Designing a nanobody against a beta/gamma crystallin

The target is a beta/gamma crystallin from Actinomycetes, possibly a single domain of it: MRLTTRLGIATAAACAAALFAGTPAQAATGDLVLRRQGIDTVITDPGAGCMNVSQGFSEVVNHTDTWVTVYSGFGCAGFGRVVDSGSTSQVGDARSVRIPS

The starting nanobody, numbered sequentially along the chain, is: QVQLVESGGGLVQAGGSLRLSCAASGRTFSIRIMGWFRQAPGKEREFVAAISWSRGRTYYADSVKGRFTISRDNAKNTVYLQMNSLKPEDTAVYYCAAVENGLGYAPPDEFDYWGQGTQVTVSS

Co-folded model of the target and the binder:
Amino acid sequence: MRLTTRLGIATAAACAAALFAGTPAQAATGDLVLRRQGIDTVITDPGAGCMNVSQGFSEVVNHTDTWVTVYSGFGCAGFGRVVDSGSTSQVGDARSVRIPS
Amino acid sequence: QVQLVESGGGLVQAGGSLRLSCAASGRTFSIRIMGWFRQAPGKEREFVAAISWSRGRTYYADSVKGRFTISRDNAKNTVYLQMNSLKPEDTAVYYCAAVENGLGYAPPDEFDYWGQGTQVTVSS
């Protein structure tokens, strides 16, 4: 019975019961530092997905174990640029960041 | 804009090796991450490995560390996944995926481009 491959099912919900720590296999580990005018916002172990930063940021220090993509607009829209794990990057006037799943 | 074509899947015995390739074509100059996901029957798609274009930084899922190696050939716009010490639980459809710098939409899965997938079957 090979049709199971097209099951886009919520079976992950059963595996998600093992996710009592929230976003386990897809969460980043480490600190993501978003800097605006010398003021740091530090996000520890950020969860996967798109995060808006209402005040904006101009520099990223990525001390997490994954890459992130920063975006010029909210909702991970506009011009995006990748910041590798272990990198520091000037990112202009950015409004959101995506942590990969 | 960018097309990704996987190759190298097939049937292999447990303990064996297989090398997957993913060739990128089109407007590839903006690609910054290429990598592999896999989906076994009845399971969610999961991350396997990725490599960054700028400095060759590699990323691996814990389940494959020490057994799989990702690499790239810049001249061919191709990434490779060398899979050693294969186990039956590695059986899946393997998908190539890529992230680019540039105008983005906020896709649910953060990767801008996906290949069609190639089947890897590991028999015991």

Every structure and binding outcome here is a prediction from a modeled interface, not a measurement.

The first design makes the replacement V99I in the binder's CDR3, and the predicted outcome is a gain of affinity. The valine only grazes target T69 and V82, whereas the isoleucine rests against target W67 and V82. Isoleucine keeps valine's branched shape and adds one carbon, which probably gives it the reach to cover this hydrophobic patch. V99I is carried forward.

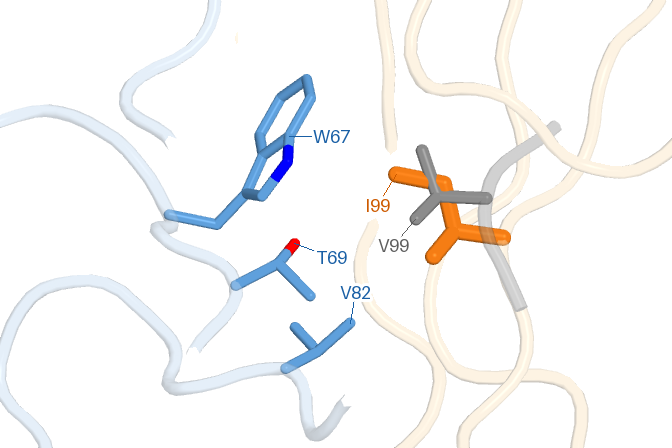
V99I beside target W67, T69 and V82, with the old side chain in gray, the new one in orange and target residues in blue. Dashes in these pictures mark polar contacts in a single prediction; the text counts only contacts that most of the models share.

Introduced together into the best design so far, I33F, P108G and E110G produce a large loss in predicted binding. Beforehand, I33 in CDR1 sits against target W67 and V82, while in CDR3, P108 brushes target R98 and E110 lies against R98 and P100. The variant cannot be placed reliably on the target. Phenylalanine may be too bulky, and two glycines may loosen the loop, but these effects cannot be separated. None is kept.

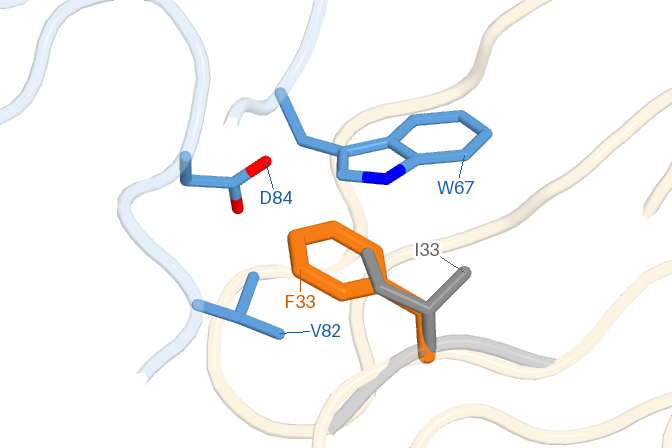
I33F with target W67, V82 and D84, the variant overlaid on the earlier pose.

According to the prediction, Y59H in CDR2 makes the binder much worse at holding the target. The tyrosine lies against target T66, W67 and S85, and hydrogen bonds to D84 and the backbone of S85. No dependable pose emerges for histidine. Its smaller ring, without the projecting hydroxyl, probably cannot cover that surface and reach the same polar partners, so Y59 stays.

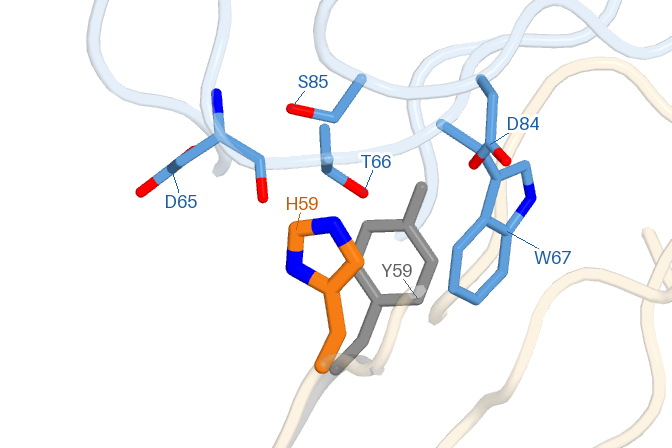
Y59H overlaid on the earlier pose, with target D65, T66, W67, D84 and S85.

Applied to the best design so far, P108E is predicted to be about neutral for binding. Proline and glutamate both make only glancing contact with target R98. An acid near an arginine might form a salt bridge, but none appears in the model, and the replacement is not adopted here.

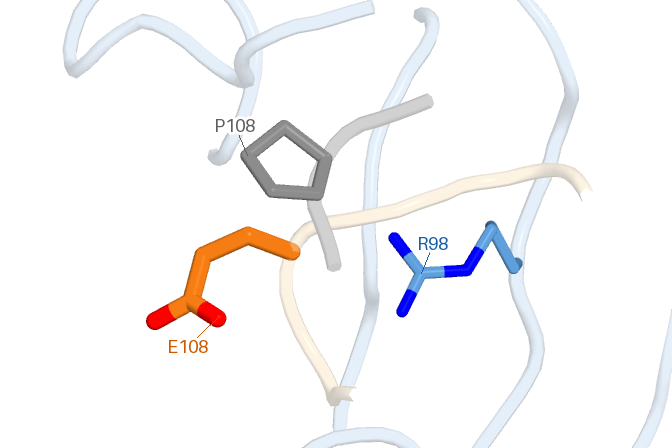
P108E next to target R98.

The computed binding outcome for G102P in CDR3, compared with the best design so far, is a large loss. G102 forms a backbone-to-backbone hydrogen bond with target G80, while proline merely skims G78, F79 and G80. Binder L103 also loses its contact with target G78, and a new contact between binder R55 and target D84 does not compensate. Proline has no amide hydrogen and restricts the backbone, so it plausibly stops the two chains from pairing closely. The glycine stays.

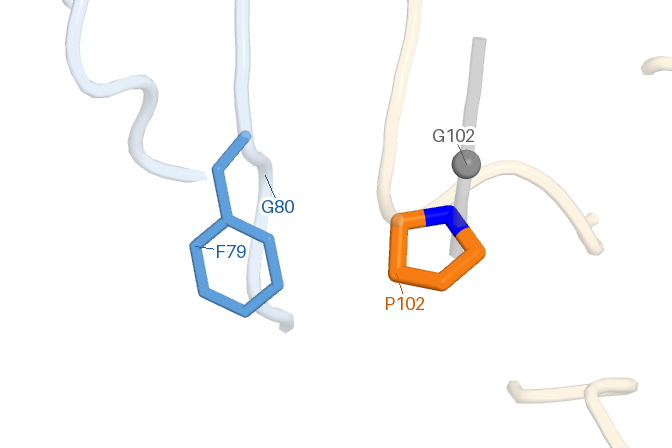
G102P with target F79 and G80, the old binder overlaid on the new pose.

For R57E in CDR2, the predicted outcome is a large loss of affinity. In the best design so far, R57 lightly touches target D65, D84 and S85, and the glutamate variant has no trustworthy pose to compare. Putting a negative charge near two aspartates could turn attraction into repulsion. Arginine is retained.

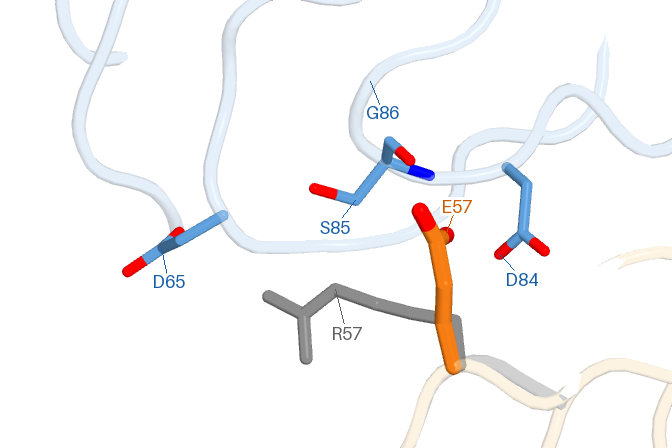
R57E overlaid on the earlier pose, with target D65, D84, S85 and G86.

Combining R57P, Y59W and I99L produces a large loss in modeled binding. The new contacts are unknown because the binder's placement is uncertain. The design removes the arginine near target D65 and D84, the tyrosine that bonds to D84 and S85, and the isoleucine on W67 and V82. Tryptophan is larger than tyrosine and lacks its hydroxyl, proline constrains CDR2, and leucine branches differently from isoleucine. Any of these could contribute, and all are dropped.

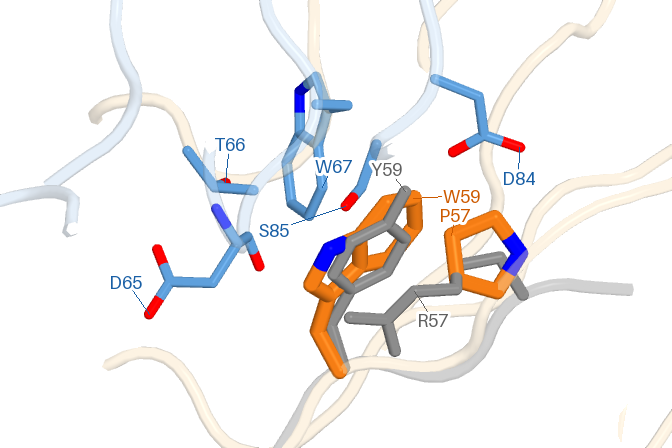
Y59W and R57P overlaid on the earlier pose, with target D65, T66, W67, D84 and S85.

The prediction for G102A is a binder much worse at holding the target. Alanine only brushes target F79 and G80, the backbone hydrogen bond to G80 disappears, and binder L103 loses its packing against G78 and F79. Alanine does have an amide hydrogen, so proline's lack of one cannot explain both results. More likely, this close approach leaves no room for a side chain or needs a backbone shape that suits glycine. G102 stays.

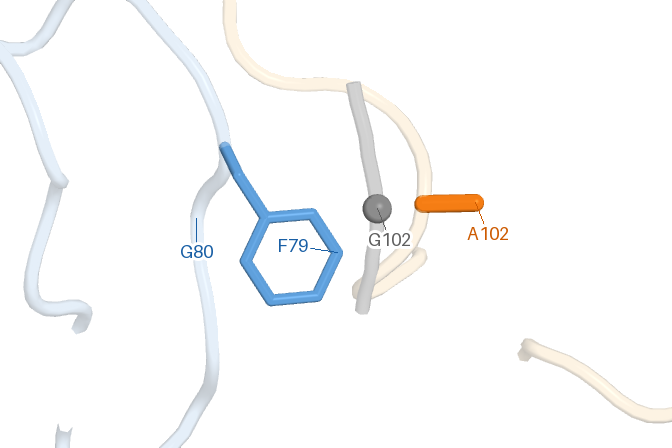
G102A beside target F79 and G80.

Applied together, the CDR2 replacements S52N, R57H and Y59T strongly disfavor predicted binding. S52 and Y59 both hydrogen bond to target D84 before the change, with R57 close by, so several neighbors of one aspartate are altered at once. The variant yields no reliable complex. Threonine is probably too short to replace tyrosine against target T66, W67 and S85, though its share of the loss is unknown. The set is discarded.

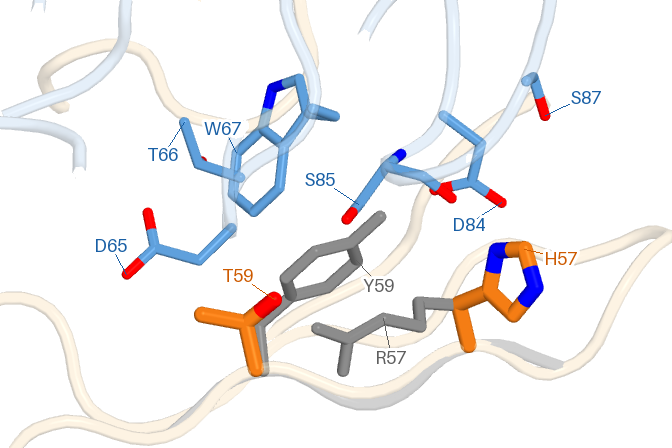
Y59T and R57H overlaid on the earlier pose, with target D65, T66, W67, D84, S85 and S87.

Against the best design so far, the predicted binding outcome for P108D is a wash. Aspartate grazes target R98 just as proline and glutamate do. Neither acid engages the arginine, which suggests that position 108 is too peripheral for an opposite charge to help. P108D is not kept.

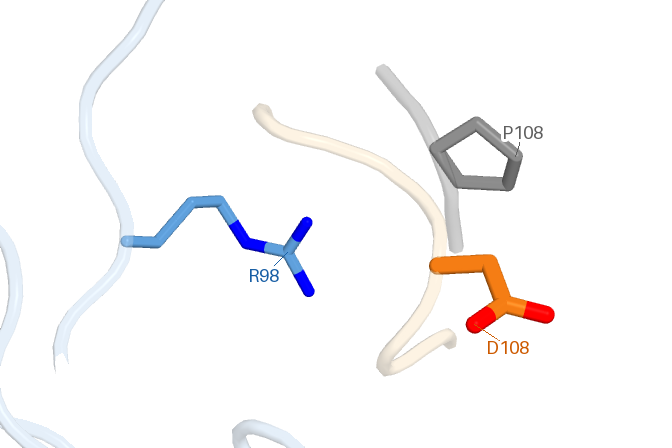
P108D next to target R98.

With A106P in CDR3, the prediction is essentially no change in affinity. The alanine makes marginal contact with target R98, and the proline has no consistent contact at all. The loop seems to tolerate a rigid residue here, where there is little interaction to lose, but nothing is gained and alanine stays.

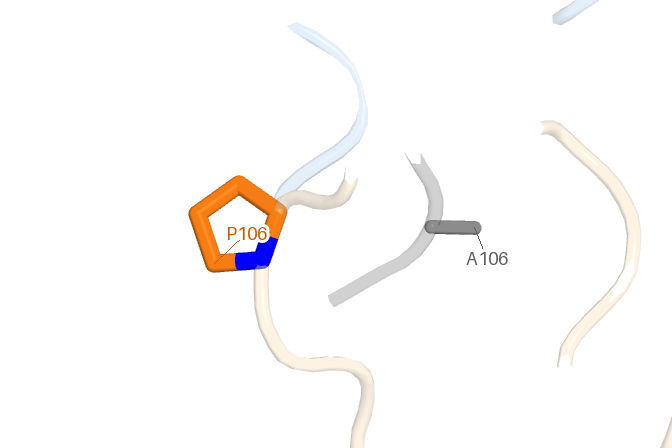
A106P, the old binder overlaid on the new pose, with no target residue close enough to draw.

Introduced into the best design so far, R57Y produces a large loss in computed binding. The arginine's light contacts with target D65, D84 and S85 give way to a tyrosine pressed against S85, and over in CDR3, binder L103 loses its packing on target F79. Closer local contact is evidently not enough. As with R57E, losing a positive charge near the aspartates is a plausible cause, and R57 remains.

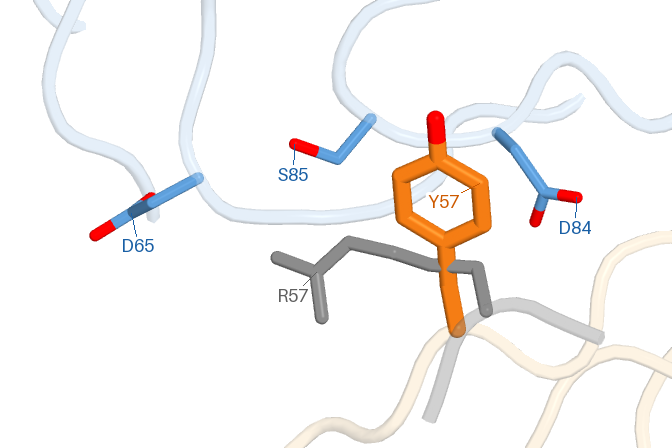
R57Y beside target D65, D84 and S85.

According to the prediction, Y59P, E100S and P108Y together leave the binder far worse at holding the target. There is no credible pose from which to read new contacts. In CDR3, E100 has no steady partner and P108 only skims target R98, whereas Y59 supplies both packing and hydrogen bonds. Y59P is therefore the leading suspect, although this design does not isolate it. None of these is carried forward.

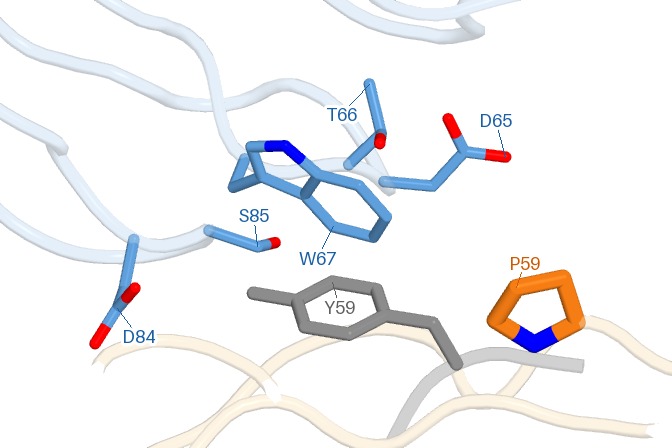
Y59P with target D65, T66, W67, D84 and S85.

Applied to the best design so far, I33P, S54D and F111M are predicted to disfavor binding heavily. Binder I33 and F111, from CDR1 and CDR3, both lean on target W67, and S54 in CDR2 lies at the edge of target D84. The variant's position on the target is unresolved. It may lose hydrophobic cover over the tryptophan while also setting one aspartate against another. All three are left behind.

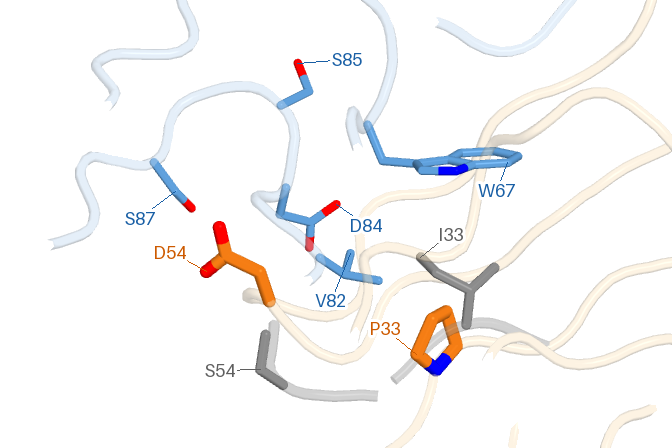
S54D and I33P overlaid on the earlier pose, with target W67, V82, D84, S85 and S87.

The modeled binding outcome for R55K, G104H and P108E, relative to the best design so far, is a gain. In CDR2, lysine keeps the arginine's hydrogen bond to target S87, and position 108 still only brushes R98. The visible change is at position 104 in CDR3. Where glycine just grazes target G78, histidine rests against Y71 and forms a backbone-to-backbone hydrogen bond with G78. Binder P107 also gains contact with target C76.

A ring that reaches an aromatic residue and helps seat the loop is the likeliest explanation, especially as P108E alone is neutral. Still, G104H is not tested by itself, so the gain belongs to the combination. All three replacements join V99I in the best design so far.

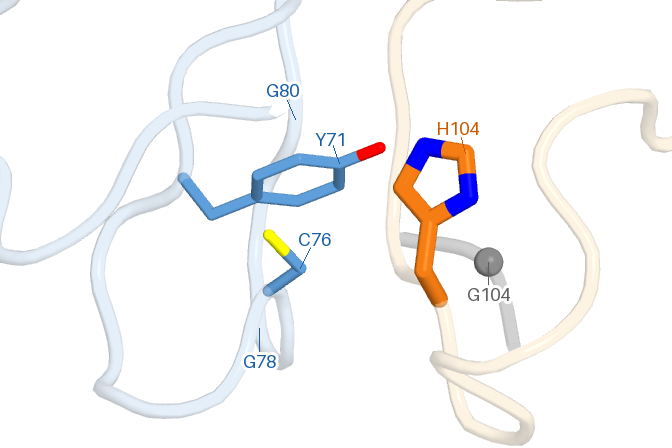
G104H with target Y71, C76, G78 and G80.

For R32L in CDR1, the predicted outcome is a large loss of affinity. Both side chains sit against target V82, so the local contact does not explain it. Elsewhere, binder S54 loses a hydrogen bond to target D84, and binder N101 loses both its packing on R81 and its hydrogen bond to the V82 backbone. The arginine may help position the neighboring loops in a way that leucine cannot. R32 stays.

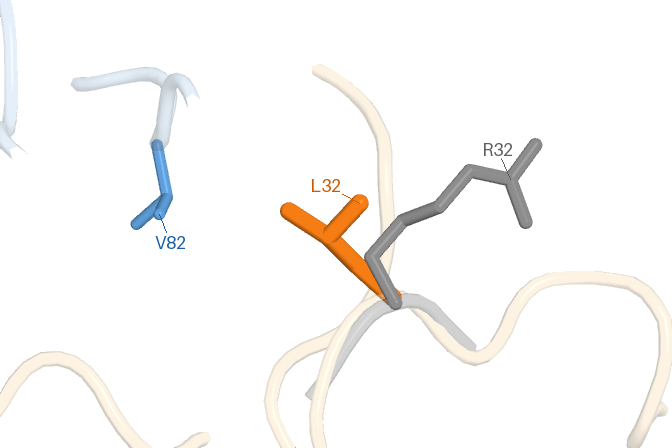
R32L with target V82, the old binder overlaid on the new pose.

Introducing I33V, R57K and E108L produces a large loss in predicted binding. Valine, a carbon shorter than isoleucine, keeps target V82 but no longer packs against W67. R57, which hydrogen bonds to target S85 in the best design so far, becomes a lysine that scarcely reaches it. L108 gains a backbone hydrogen bond to target R98, while binder P107 loses its contact with C76. The blame cannot be divided, but the contacts show how even conservative replacements can give up specific interactions. None is kept.

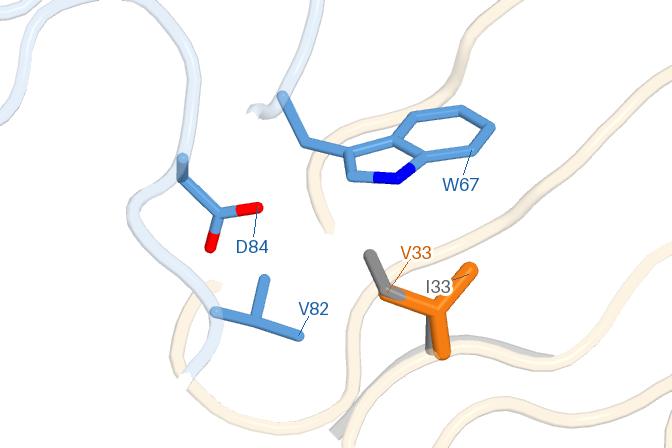
I33V beside target W67, V82 and D84.

In the model, K55R, H104G and E110G make the binder much worse at holding the target. Position 55 keeps its hydrogen bond to target S87. Glycine at 104 gives up the Y71 contact and the backbone bond to G78, and glycine at 110 trades packing on R98 and P100 for a faint touch of R98. Binder P107 also loses its packing on C76 and its bond to R98, and binder S54 loses its bond to D84. This fits the idea that H104 and E110 help anchor CDR3, without showing which matters more. The design is set aside.

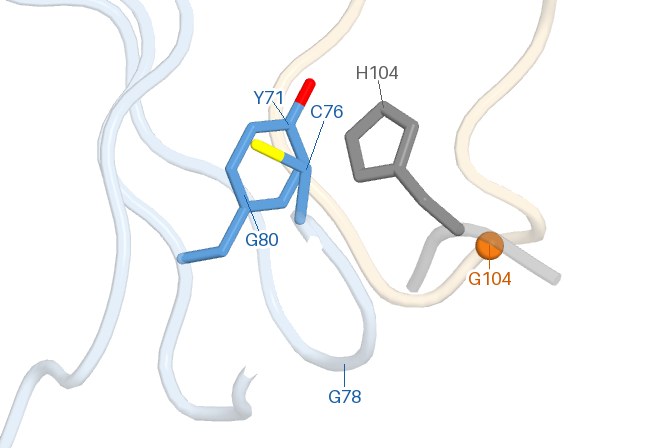
H104G with target Y71, C76, G78 and G80.

Applied to the best design so far, K55Q is about neutral for predicted binding. Glutamine hydrogen bonds to target S87, as lysine and arginine do, which suggests that a long polar side chain is enough here and the charge is dispensable. K55 is retained.

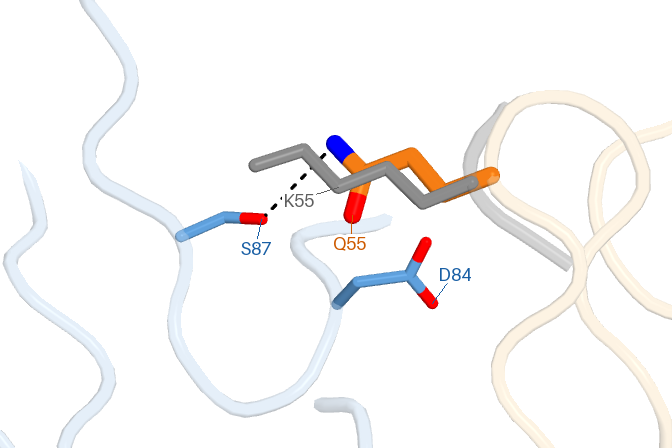
K55Q beside target D84 and S87.

The best design overall carries R55K, V99I, G104H and P108E. It is predicted to bind far better than the starting nanobody, with moderate confidence in the modeled interface. Its sequence is: QVQLVESGGGLVQAGGSLRLSCAASGRTFSIRIMGWFRQAPGKEREFVAAISWSKGRTYYADSVKGRFTISRDNAKNTVYLQMNSLKPEDTAVYYCAAIENGLHYAPEDEFDYWGQGTQVTVSS

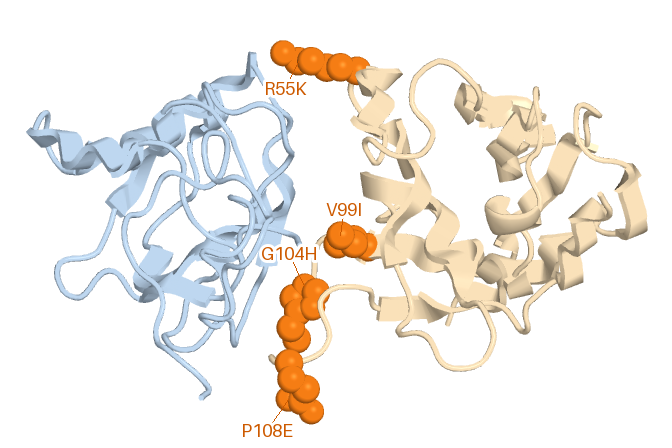
The whole final complex, with the target in pale blue, the binder in pale orange and the side chains that differ from the start as orange spheres.

The predictions favor a binder that covers target W67 and V82 with closely fitting hydrophobic side chains. Binder I33 and I99 touch both, and F47, A50 and F111 add to the cover on W67. Isoleucine does better than valine at 99, and R32 is preferred to leucine even though either reaches V82. Around target D84, S85 and S87, the models favor a polar CDR2, with serines at 52 and 54, arginine at 57, and tyrosine at 59 for both its ring and its hydrogen bonds. Position 55 keeps its bond to S87 with any of the long hydrogen bond donors tried.

Along target G78 to V82, the predictions favor a CDR3 that lies close to the target's backbone, with glycine at 102 flanked by N101 and L103. The preferred loop also sets H104 against target Y71, P107 against C76, and E110 against R98 and P100. Binder positions 106 and 108 tolerate the single replacements tried but gain nothing from them. The changes to avoid are a side chain at 102, an acid or an aromatic ring at 57, and the loss of Y59 or R32. Replacing I33 or cutting E110 back to glycine also looks unfavorable, though that evidence comes only from combined replacements.